# Reshaping a minibinder for a bacterial sugar dehydrogenase domain

The target is a bacterial UDP-glucose/GDP-mannose dehydrogenase C-terminal domain-containing protein, and the starting design is a helical minibinder of 92 residues. All the structures and binding effects described here are computed, and none has been measured.

Target sequence: MPRHVIGLIQDGLNEYEKAIKGSKILIIGVAYKPDIDDIRESPALDIIGLLKRKGADVVYHDPYIPQLIVEETFEMECVIDLNGAVSDADCVVIVTNHSNYDYEAILAASKCIVDTRNALGQLGRNNPKVFRL

Starting design: NRYIRKLERFIRRFKRARGNREEQMRILKELRRELKEMIEAMGLHDNVEAQMLLGYIKFARRSKMSEERFERFIRKLIAAIEQFIRFLRRNQ

Modelled complex:
């Protein structure tokens, strides 16, 4: 799954002539499951690790996970200003579909968005910004 | 809005307590209590900003941090309080 997500991110960035290296990538949702504060075995950790090794500038937001550590070396803290981070990102990646996110607003502010959970539902249909699993 | 004034007061208290971890932990405990009351009164259990604040408080109470990491953490918490205040202002 994480490698397929990287492929979708590459596809999305390619539409804007950008490489993963040097791109700003926002991960939305890093908890293992929606609406919980458990990160153990979350695919987000693998995705972040792969992106960092490819030279991306990775940030994340998750209201239940204030901090995380990737590969026992990379400490990261949840971004505070979600709306600013979405607007600033070259690619937004939804990994955990928490129910309290405003997905319409996130989609509207995104340049390109990878949806791994069908969090966007109908909002993502026939939308050129949206790259789905 | 009296909840906004309370939250702004917490921000000032955290800033005055800079470098005083014991006092900042006392303020966190009070903030948790007040925040839970605010969430119940306003029906905000699913609000992203409120949940983030609760998460920060939970993390601070359960984690061992160096003094440097704790000060950085408190600055992040203040920013999270400011985000919640912005939400409350939008929904006055």
């Amino acid at each position: 799954m994480p490698r397929h997500v990287i492929g979708l991110i590459q596809d999305g960035l390619n539409e804007y002539e950008k490489a993963i290296k040097g791109s700003k990538i926002l991960i939305i949702g890093v908890a293992y499951k929606p609406d919980i504060d458990d990160i153990r075995e979350s695919p987000a950790l693998d995705i972040i690790g792969l992106l960092k090794r490819k030279g991306a500038d990775v940030v994340y937001h998750d209201p239940y996970i204030p901090q995380l550590i990737v590969e026992e070396t990379f400490e990261m803290e949840c971004v505070i200003d979600l709306n600013g981070a979405v607007s600033d990102a070259d690619c937004v990646v939804i990994v955990t579909n928490h129910s309290n996110y405003d997905y319409e607003a996130i989609l509207a502010a995104s340049k390109c968005i990878v949806d791994t959970r069908n969090a966007l539902g109908q909002l993502g249909r026939n939308n050129p910004k949206v790259f789905r699993l | 809005n009296r909840y906004i004034r309370k939250l702004e007061r917490f921000i000032r208290r955290f800033k005055r307590a800079r470098g005083n971890r014991e006092e900042q932990m006392r303020i966190l405990k009070e903030l948790r209590r007040e925040l839970k009351e605010m969430i119940e009164a306003m029906g905000l259990h699913d609000n992203v900003e409120a949940q983030m604040l609760l998460g920060y408080i939970k993390f601070a109470r359960r984690s061992k941090m160096s003094e440097e990491r704790f000060e950085r953490f408190i600055r992040k918490l203040i920013a999270a309080i400011e985000q919640f205040i912005r939400f409350l202002r939008r929904n006055q």

The binder meets the target with its third and fourth helices. On helix 3, V48 rests against the target's P63, N100 and Y101, and Q51 against its Y64. The binder's M52, Y56 and F59 cover a patch formed by the target's P63, P66, Q67 and I80, while K58 makes a salt bridge to the target's D37.

From helix 4, K76, A79 and Q83 gather around the target's I80. The binder's R69 hydrogen-bonds to the target's Q67, and R72 pairs with its E77. Each round alters the current lead, meaning the best design so far, which at the outset is this one.

## The start of helix 3 and the polar contacts

Round 1 makes the replacement V48->P. Next to the current lead, this variant is predicted to bind far worse. The binder's valine lies against the target's P63, N100 and Y101, whereas the proline variant has no reliable docked position. Proline ties its side chain back onto the backbone, so it may fill the site poorly or disturb the start of the helix.

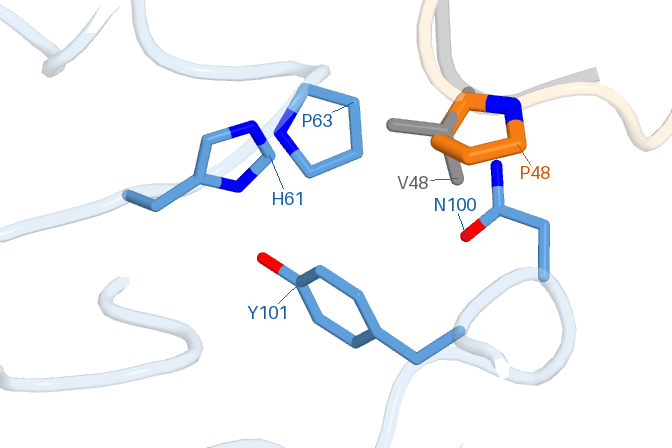
V48->P beside the target's H61, P63, N100 and Y101, with the old side chain in gray, the new one in orange and target residues in blue. The close-ups each come from a single predicted structure, whose polar contacts are dashed; only those that persist from model to model count as bonds in the text.

Round 2 combines V48->K with Q83->M, and the predicted binding outlook is negative. The model cannot place this variant with confidence. A long, charged lysine seems an awkward substitute for a valine lying against the target's proline and tyrosine rings. But the binder also gives up the glutamine that touches the target's I80 and D81, so neither replacement can be singled out.

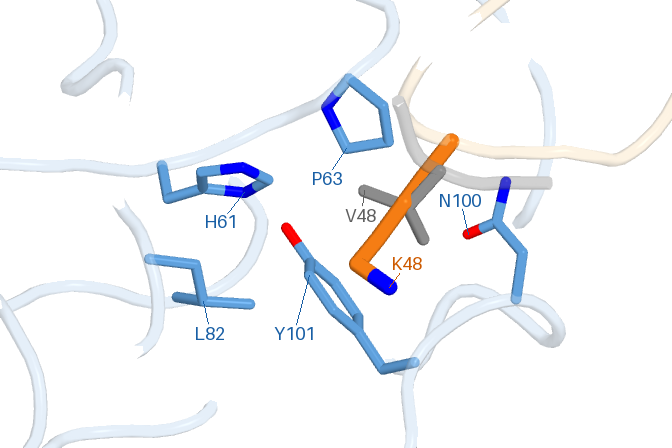
V48->K with the target's H61, P63, L82, N100 and Y101.

Round 3 pairs K58->H with R69->P. Predicted recognition of the target is poorer than in the current lead, and again the docking is uncertain. Histidine is shorter than lysine and mostly uncharged, making it a doubtful partner for the target's D37. Proline cannot supply arginine's hydrogen bond to the target's Q67 and may strain helix 4. Either could be responsible.

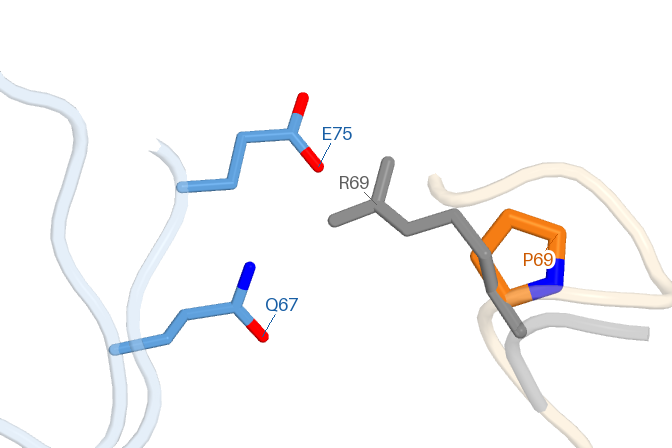
R69->P near the target's Q67 and E75.

## Around the target's I80 and P63

Round 4 brings in M52->L and A79->E, and the modelled bond with the target is stronger than in the current lead. Leucine keeps methionine's contacts with the target's P63 and I80 and adds C78. Glutamate lies against I80 as alanine did, while the binder's Q83 loses touch with the target's D81.

A branched, less flexible side chain may suit the nonpolar patch facing position 52, though the replacements arrive together and the gain belongs to the pair. Both are carried forward in the new lead.

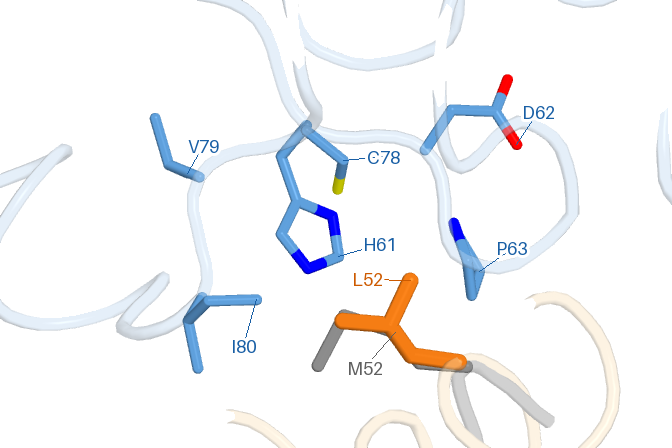
M52->L among the target's H61, D62, P63, C78, V79 and I80.

In round 5, F73->L produces essentially no net change in predicted binding. Neither phenylalanine nor leucine makes lasting contact with the target from this spot on helix 4, which probably explains the tolerance. The binder's Y56 picks up a hydrogen bond to the backbone of the target's P66, without evident benefit. The lead keeps F73.

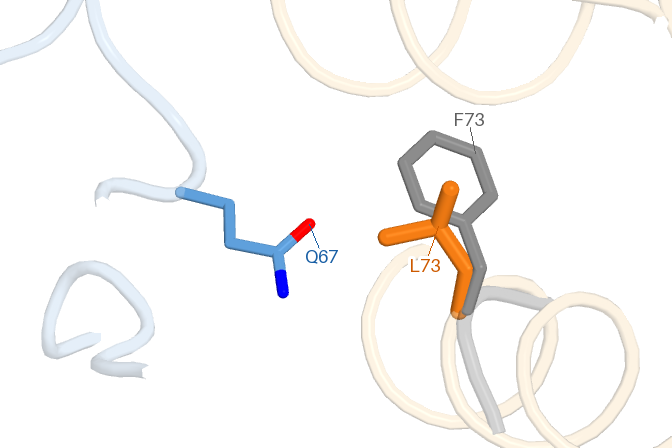
F73->L near the target's Q67.

Round 6 evaluates V48->S, and the result is expected to be a far looser binder than the current lead. Here the valine sits against the target's N100 and Y101, and with serine no dependable pose emerges. Serine is small and polar, and offers little surface to an aromatic ring. Taken with the proline and lysine variants, this suggests that the site needs valine's compact, branched hydrocarbon.

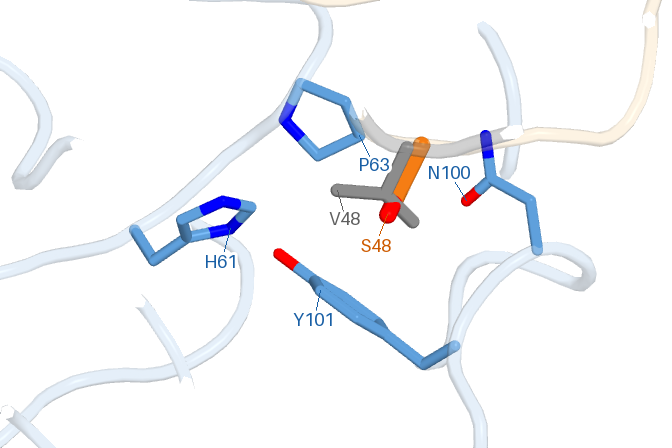
V48->S with the target's H61, P63, N100 and Y101.

Round 7 tries A80->L on the binder, and the variant is predicted to bind worse than the current lead. Alanine only grazes the target's I80. Leucine presses against it, but the binder's Y56 loses its own contact with that isoleucine. The added bulk may crowd a spot that several side chains already share, so the alanine stays.

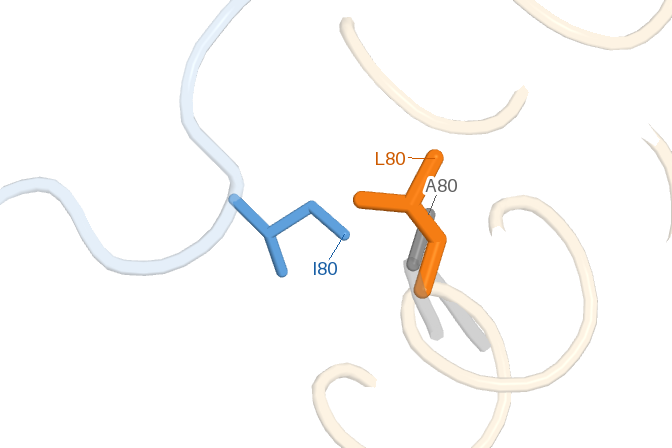
The binder's A80->L next to the target's I80.

## Helix 3 across the target's proline loop

For Y56->P in round 8, the predicted binding outlook is strongly negative. The binder's tyrosine spans the target's P66 and I80, while the proline variant cannot be docked convincingly. Within a helix, proline removes a backbone hydrogen bond and tends to introduce a kink. That could displace the neighboring interface residues as well.

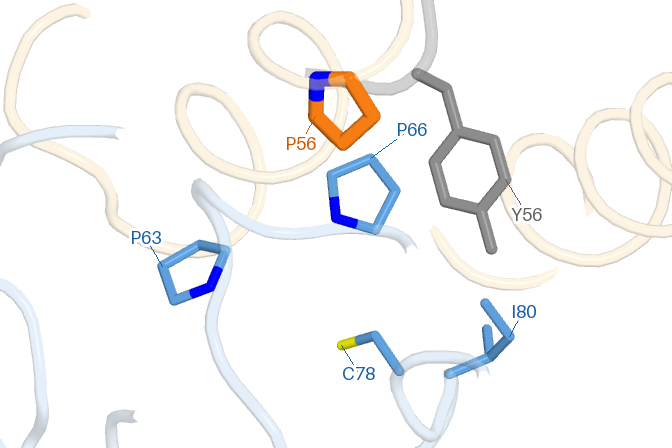
Y56->P, with the variant laid onto the earlier design's pose, beside the target's P63, P66, C78 and I80.

Round 9 introduces F59->A, and modelled recognition of the target is about equal to that of the current lead. Phenylalanine covers the target's P66 and Q67, whereas alanine just brushes Q67. The binder's R69 also loses its hydrogen bond to Q67, and K76 comes away from the target's I80.

Meanwhile the binder's L52 gains contact with P66, which may partly compensate. The large ring looks dispensable, but removing it brings no advantage, and F59 remains.

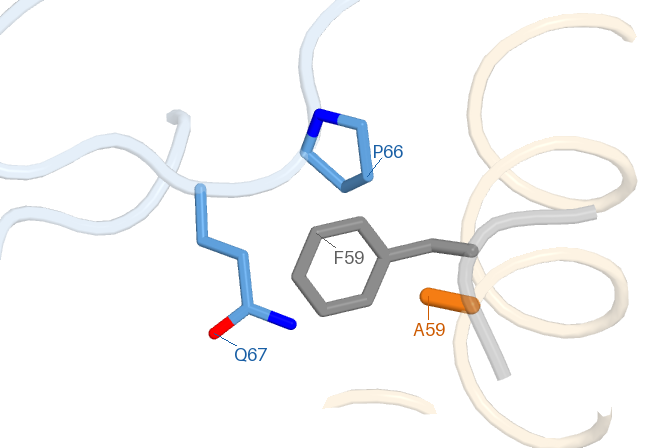
F59->A facing the target's P66 and Q67.

Round 10 joins Y56->T with Q83->H, and the computed bond with the target is about as strong as in the current lead. Threonine only skims the target's P66 and no longer reaches I80, which the binder's K76 also leaves. Histidine at 83 keeps glutamine's contact with I80 and adds the target's D81. A loss and a gain may cancel, or both may be minor. Neither replacement is kept.

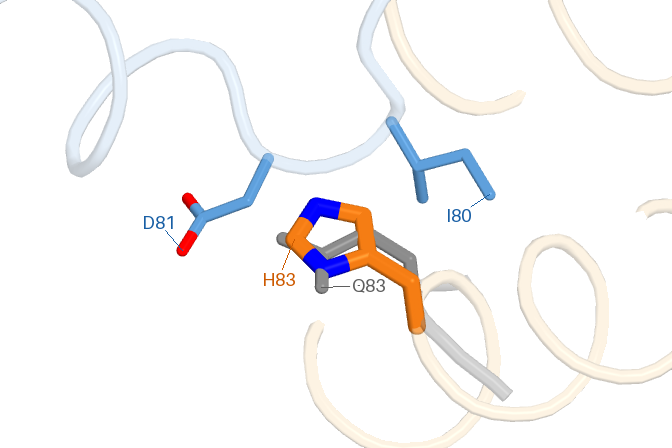
Q83->H beside the target's I80 and D81.

In round 11, Q51->P leaves predicted binding roughly unchanged. Glutamine rests on the target's Y64, and proline touches both Y64 and P63. The backbone of the binder's N47 gains a hydrogen bond to the target's N100, and V48 reaches its H61, while F59 slips off its P66.

Proline is generally easier to accommodate near the start of a helix than in the middle, and here its ring finds packing partners. Yet it fares badly at nearby position 48, so the local fit seems to matter too. The lead retains Q51.

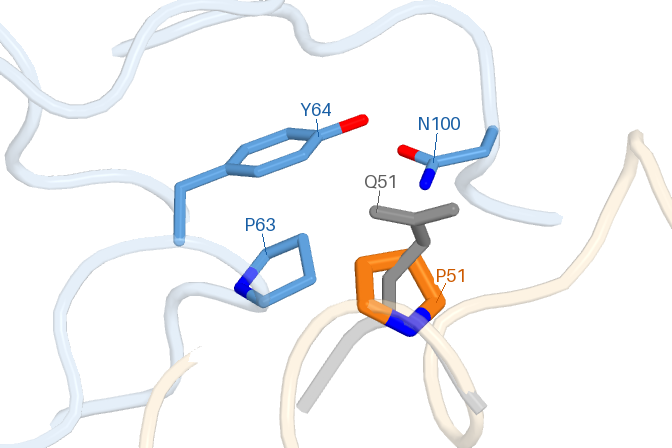
Q51->P with the target's P63, Y64 and N100.

Round 12 evaluates L52->F together with Q83->S, giving what is predicted to be a far looser binder than the current lead. Leucine fits among the target's P63, C78 and I80, and glutamine touches I80, but the variant has no trustworthy pose. Phenylalanine may be too bulky and serine too short, and this round alone cannot separate them.

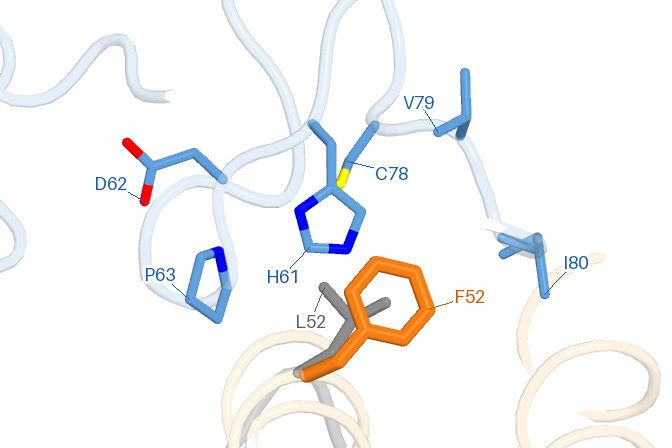
L52->F, from the paired variant, among the target's H61, D62, P63, C78, V79 and I80.

Round 13 makes L52->F by itself, and this variant is predicted to bind far worse than the current lead. Once more, leucine's fit against the target's P63, C78 and I80 gives way to uncertain docking. Phenylalanine is therefore enough to cause such a loss without the serine. Since methionine and leucine both fit, the likely problem is a broad, rigid ring in a confined space.

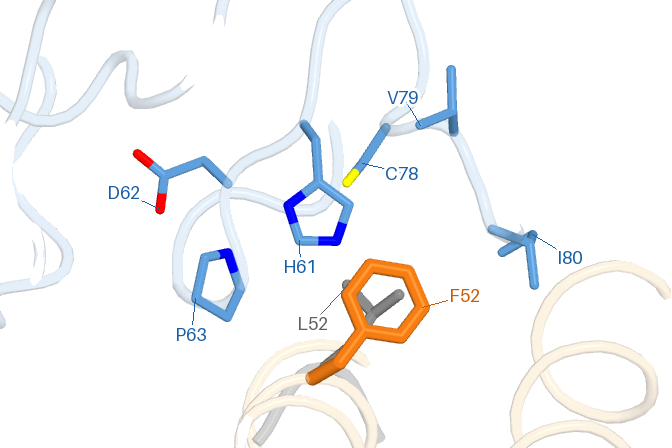
L52->F alone, with the target's H61, D62, P63, C78, V79 and I80.

For Y56->H in round 14, the predicted binding outlook is strongly positive. Histidine touches the same target residues as tyrosine, P66 and I80. The binder's F73 now reaches P66 as well, although L52 loses the target's C78 and R69 loses its hydrogen bond to Q67.

A smaller ring may let the helices settle more comfortably while still spanning the patch, which threonine does not do. The contacts alone do not account for so large a gain, however. H56 becomes part of the lead.

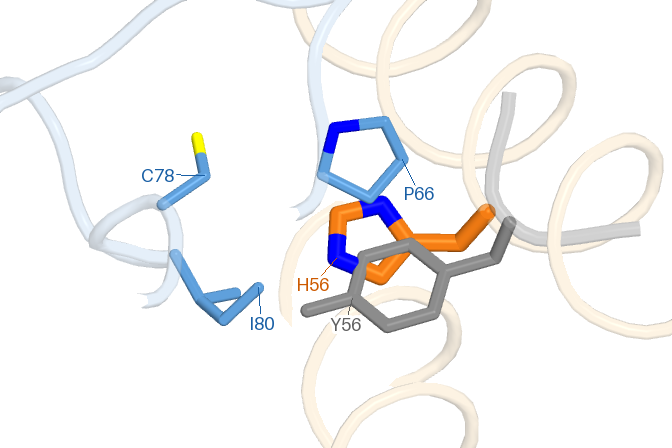
Y56->H beside the target's P66, C78 and I80.

## Helix 4 and the target's glutamates

Round 15 tries K76->H, and predicted recognition of the target is poorer than in the current lead. Lysine lies along the target's E77 and I80 and forms a salt bridge with E77. Histidine keeps the packing but trades the salt bridge for a hydrogen bond to the backbone of the target's C78.

Elsewhere, the binder's V48 loses the target's P63, and F73 loses its P66. The new hydrogen bond apparently cannot repay the lost charge pairing and looser fit, so K76 stays.

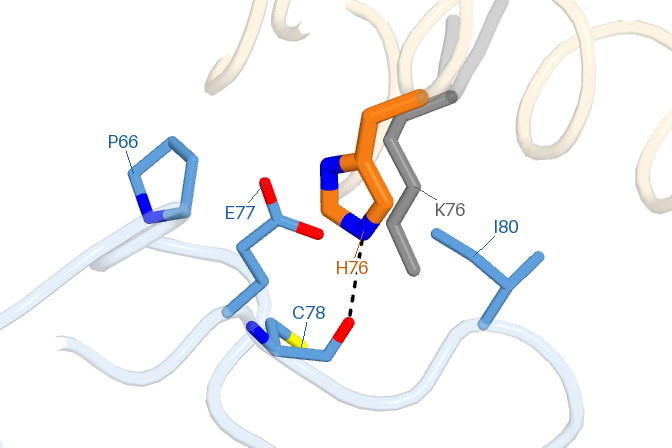
K76->H with the target's P66, E77, C78 and I80.

With R69->K in round 16, the modelled bond with the target is about as strong as in the current lead. In this lead, the binder's arginine forms a salt bridge with the target's E75, and lysine does the same. A positive charge on a long, flexible side chain seems sufficient here. R69 is retained.

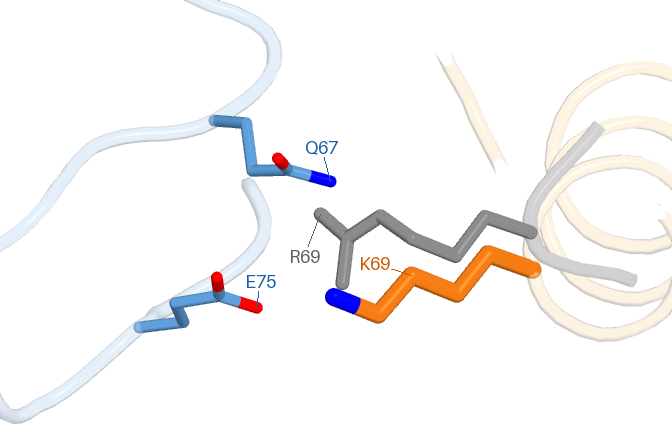
R69->K near the target's Q67 and E75.

## The loop before helix 3

In round 17, D46->N produces a gain in predicted binding. The binder's aspartate makes only glancing contact with the target's N100. Asparagine packs against it and hydrogen-bonds to the target's S99, including its backbone. The binder's Q51 also gains contact with the target's P63.

The two side chains are nearly the same size, but asparagine's amide can donate hydrogen bonds, which a charged aspartate cannot. That plausibly lets it engage a backbone carbonyl on this target loop. N46 is carried forward.

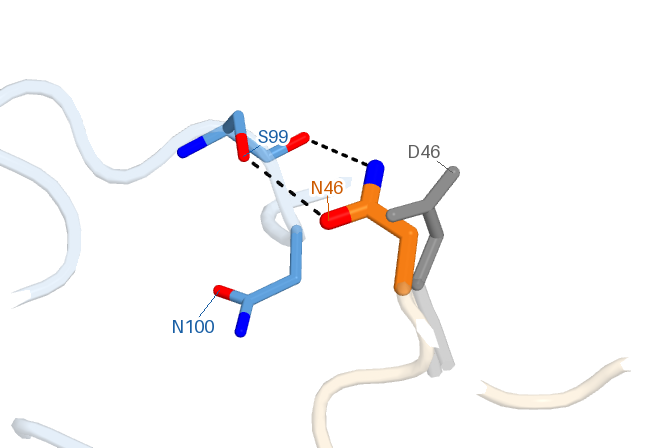
D46->N beside the target's S99 and N100.

## What this target wants from a binder

The best design overall carries D46->N, M52->L, Y56->H and A79->E. It is predicted to bind far better than the starting design, and its interface is modelled with confidence.

Final design: NRYIRKLERFIRRFKRARGNREEQMRILKELRRELKEMIEAMGLHNNVEAQLLLGHIKFARRSKMSEERFERFIRKLIEAIEQFIRFLRRNQ

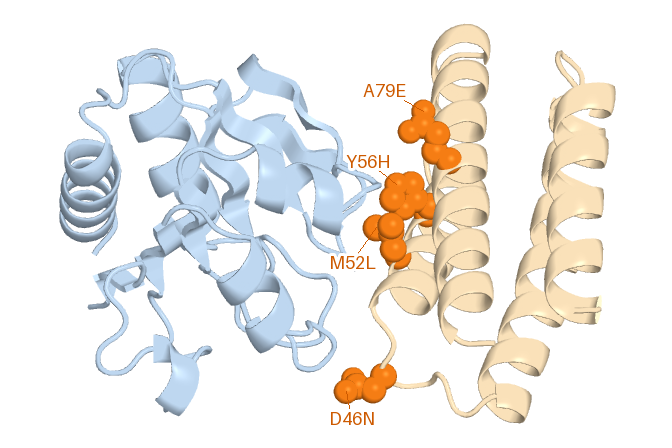
The whole final complex, with the target in pale blue, the binder in pale orange and the side chains that differ from the start as orange spheres.

The predictions favor a close fit of modest-sized side chains along helix 3. The binder needs a compact nonpolar residue at 48, with valine the best tested against the target's P63, N100 and Y101. At 52 it needs an aliphatic residue against the target's P63 and I80, and leucine does well in company with E79. At 56, histidine's small ring is preferred across the target's P66 and I80.

Around this center, the models favor a neutral amide at binder position 46 for the target's S99, a small residue at 80, and lysine at 76 beside the target's E77. Either arginine or lysine serves at 69, opposite the target's E75. The binder's K58 still pairs with the target's D37, though its contribution is never isolated. Positions 51, 59 and 73 tolerate the replacements tried, at least in the leads that receive them.

The predictions argue against proline or serine at binder position 48, and probably lysine too. They also disfavor phenylalanine at 52, proline at 56, histidine at 76 and leucine at 80, where a fuller contact with the target's I80 comes at a neighbor's expense.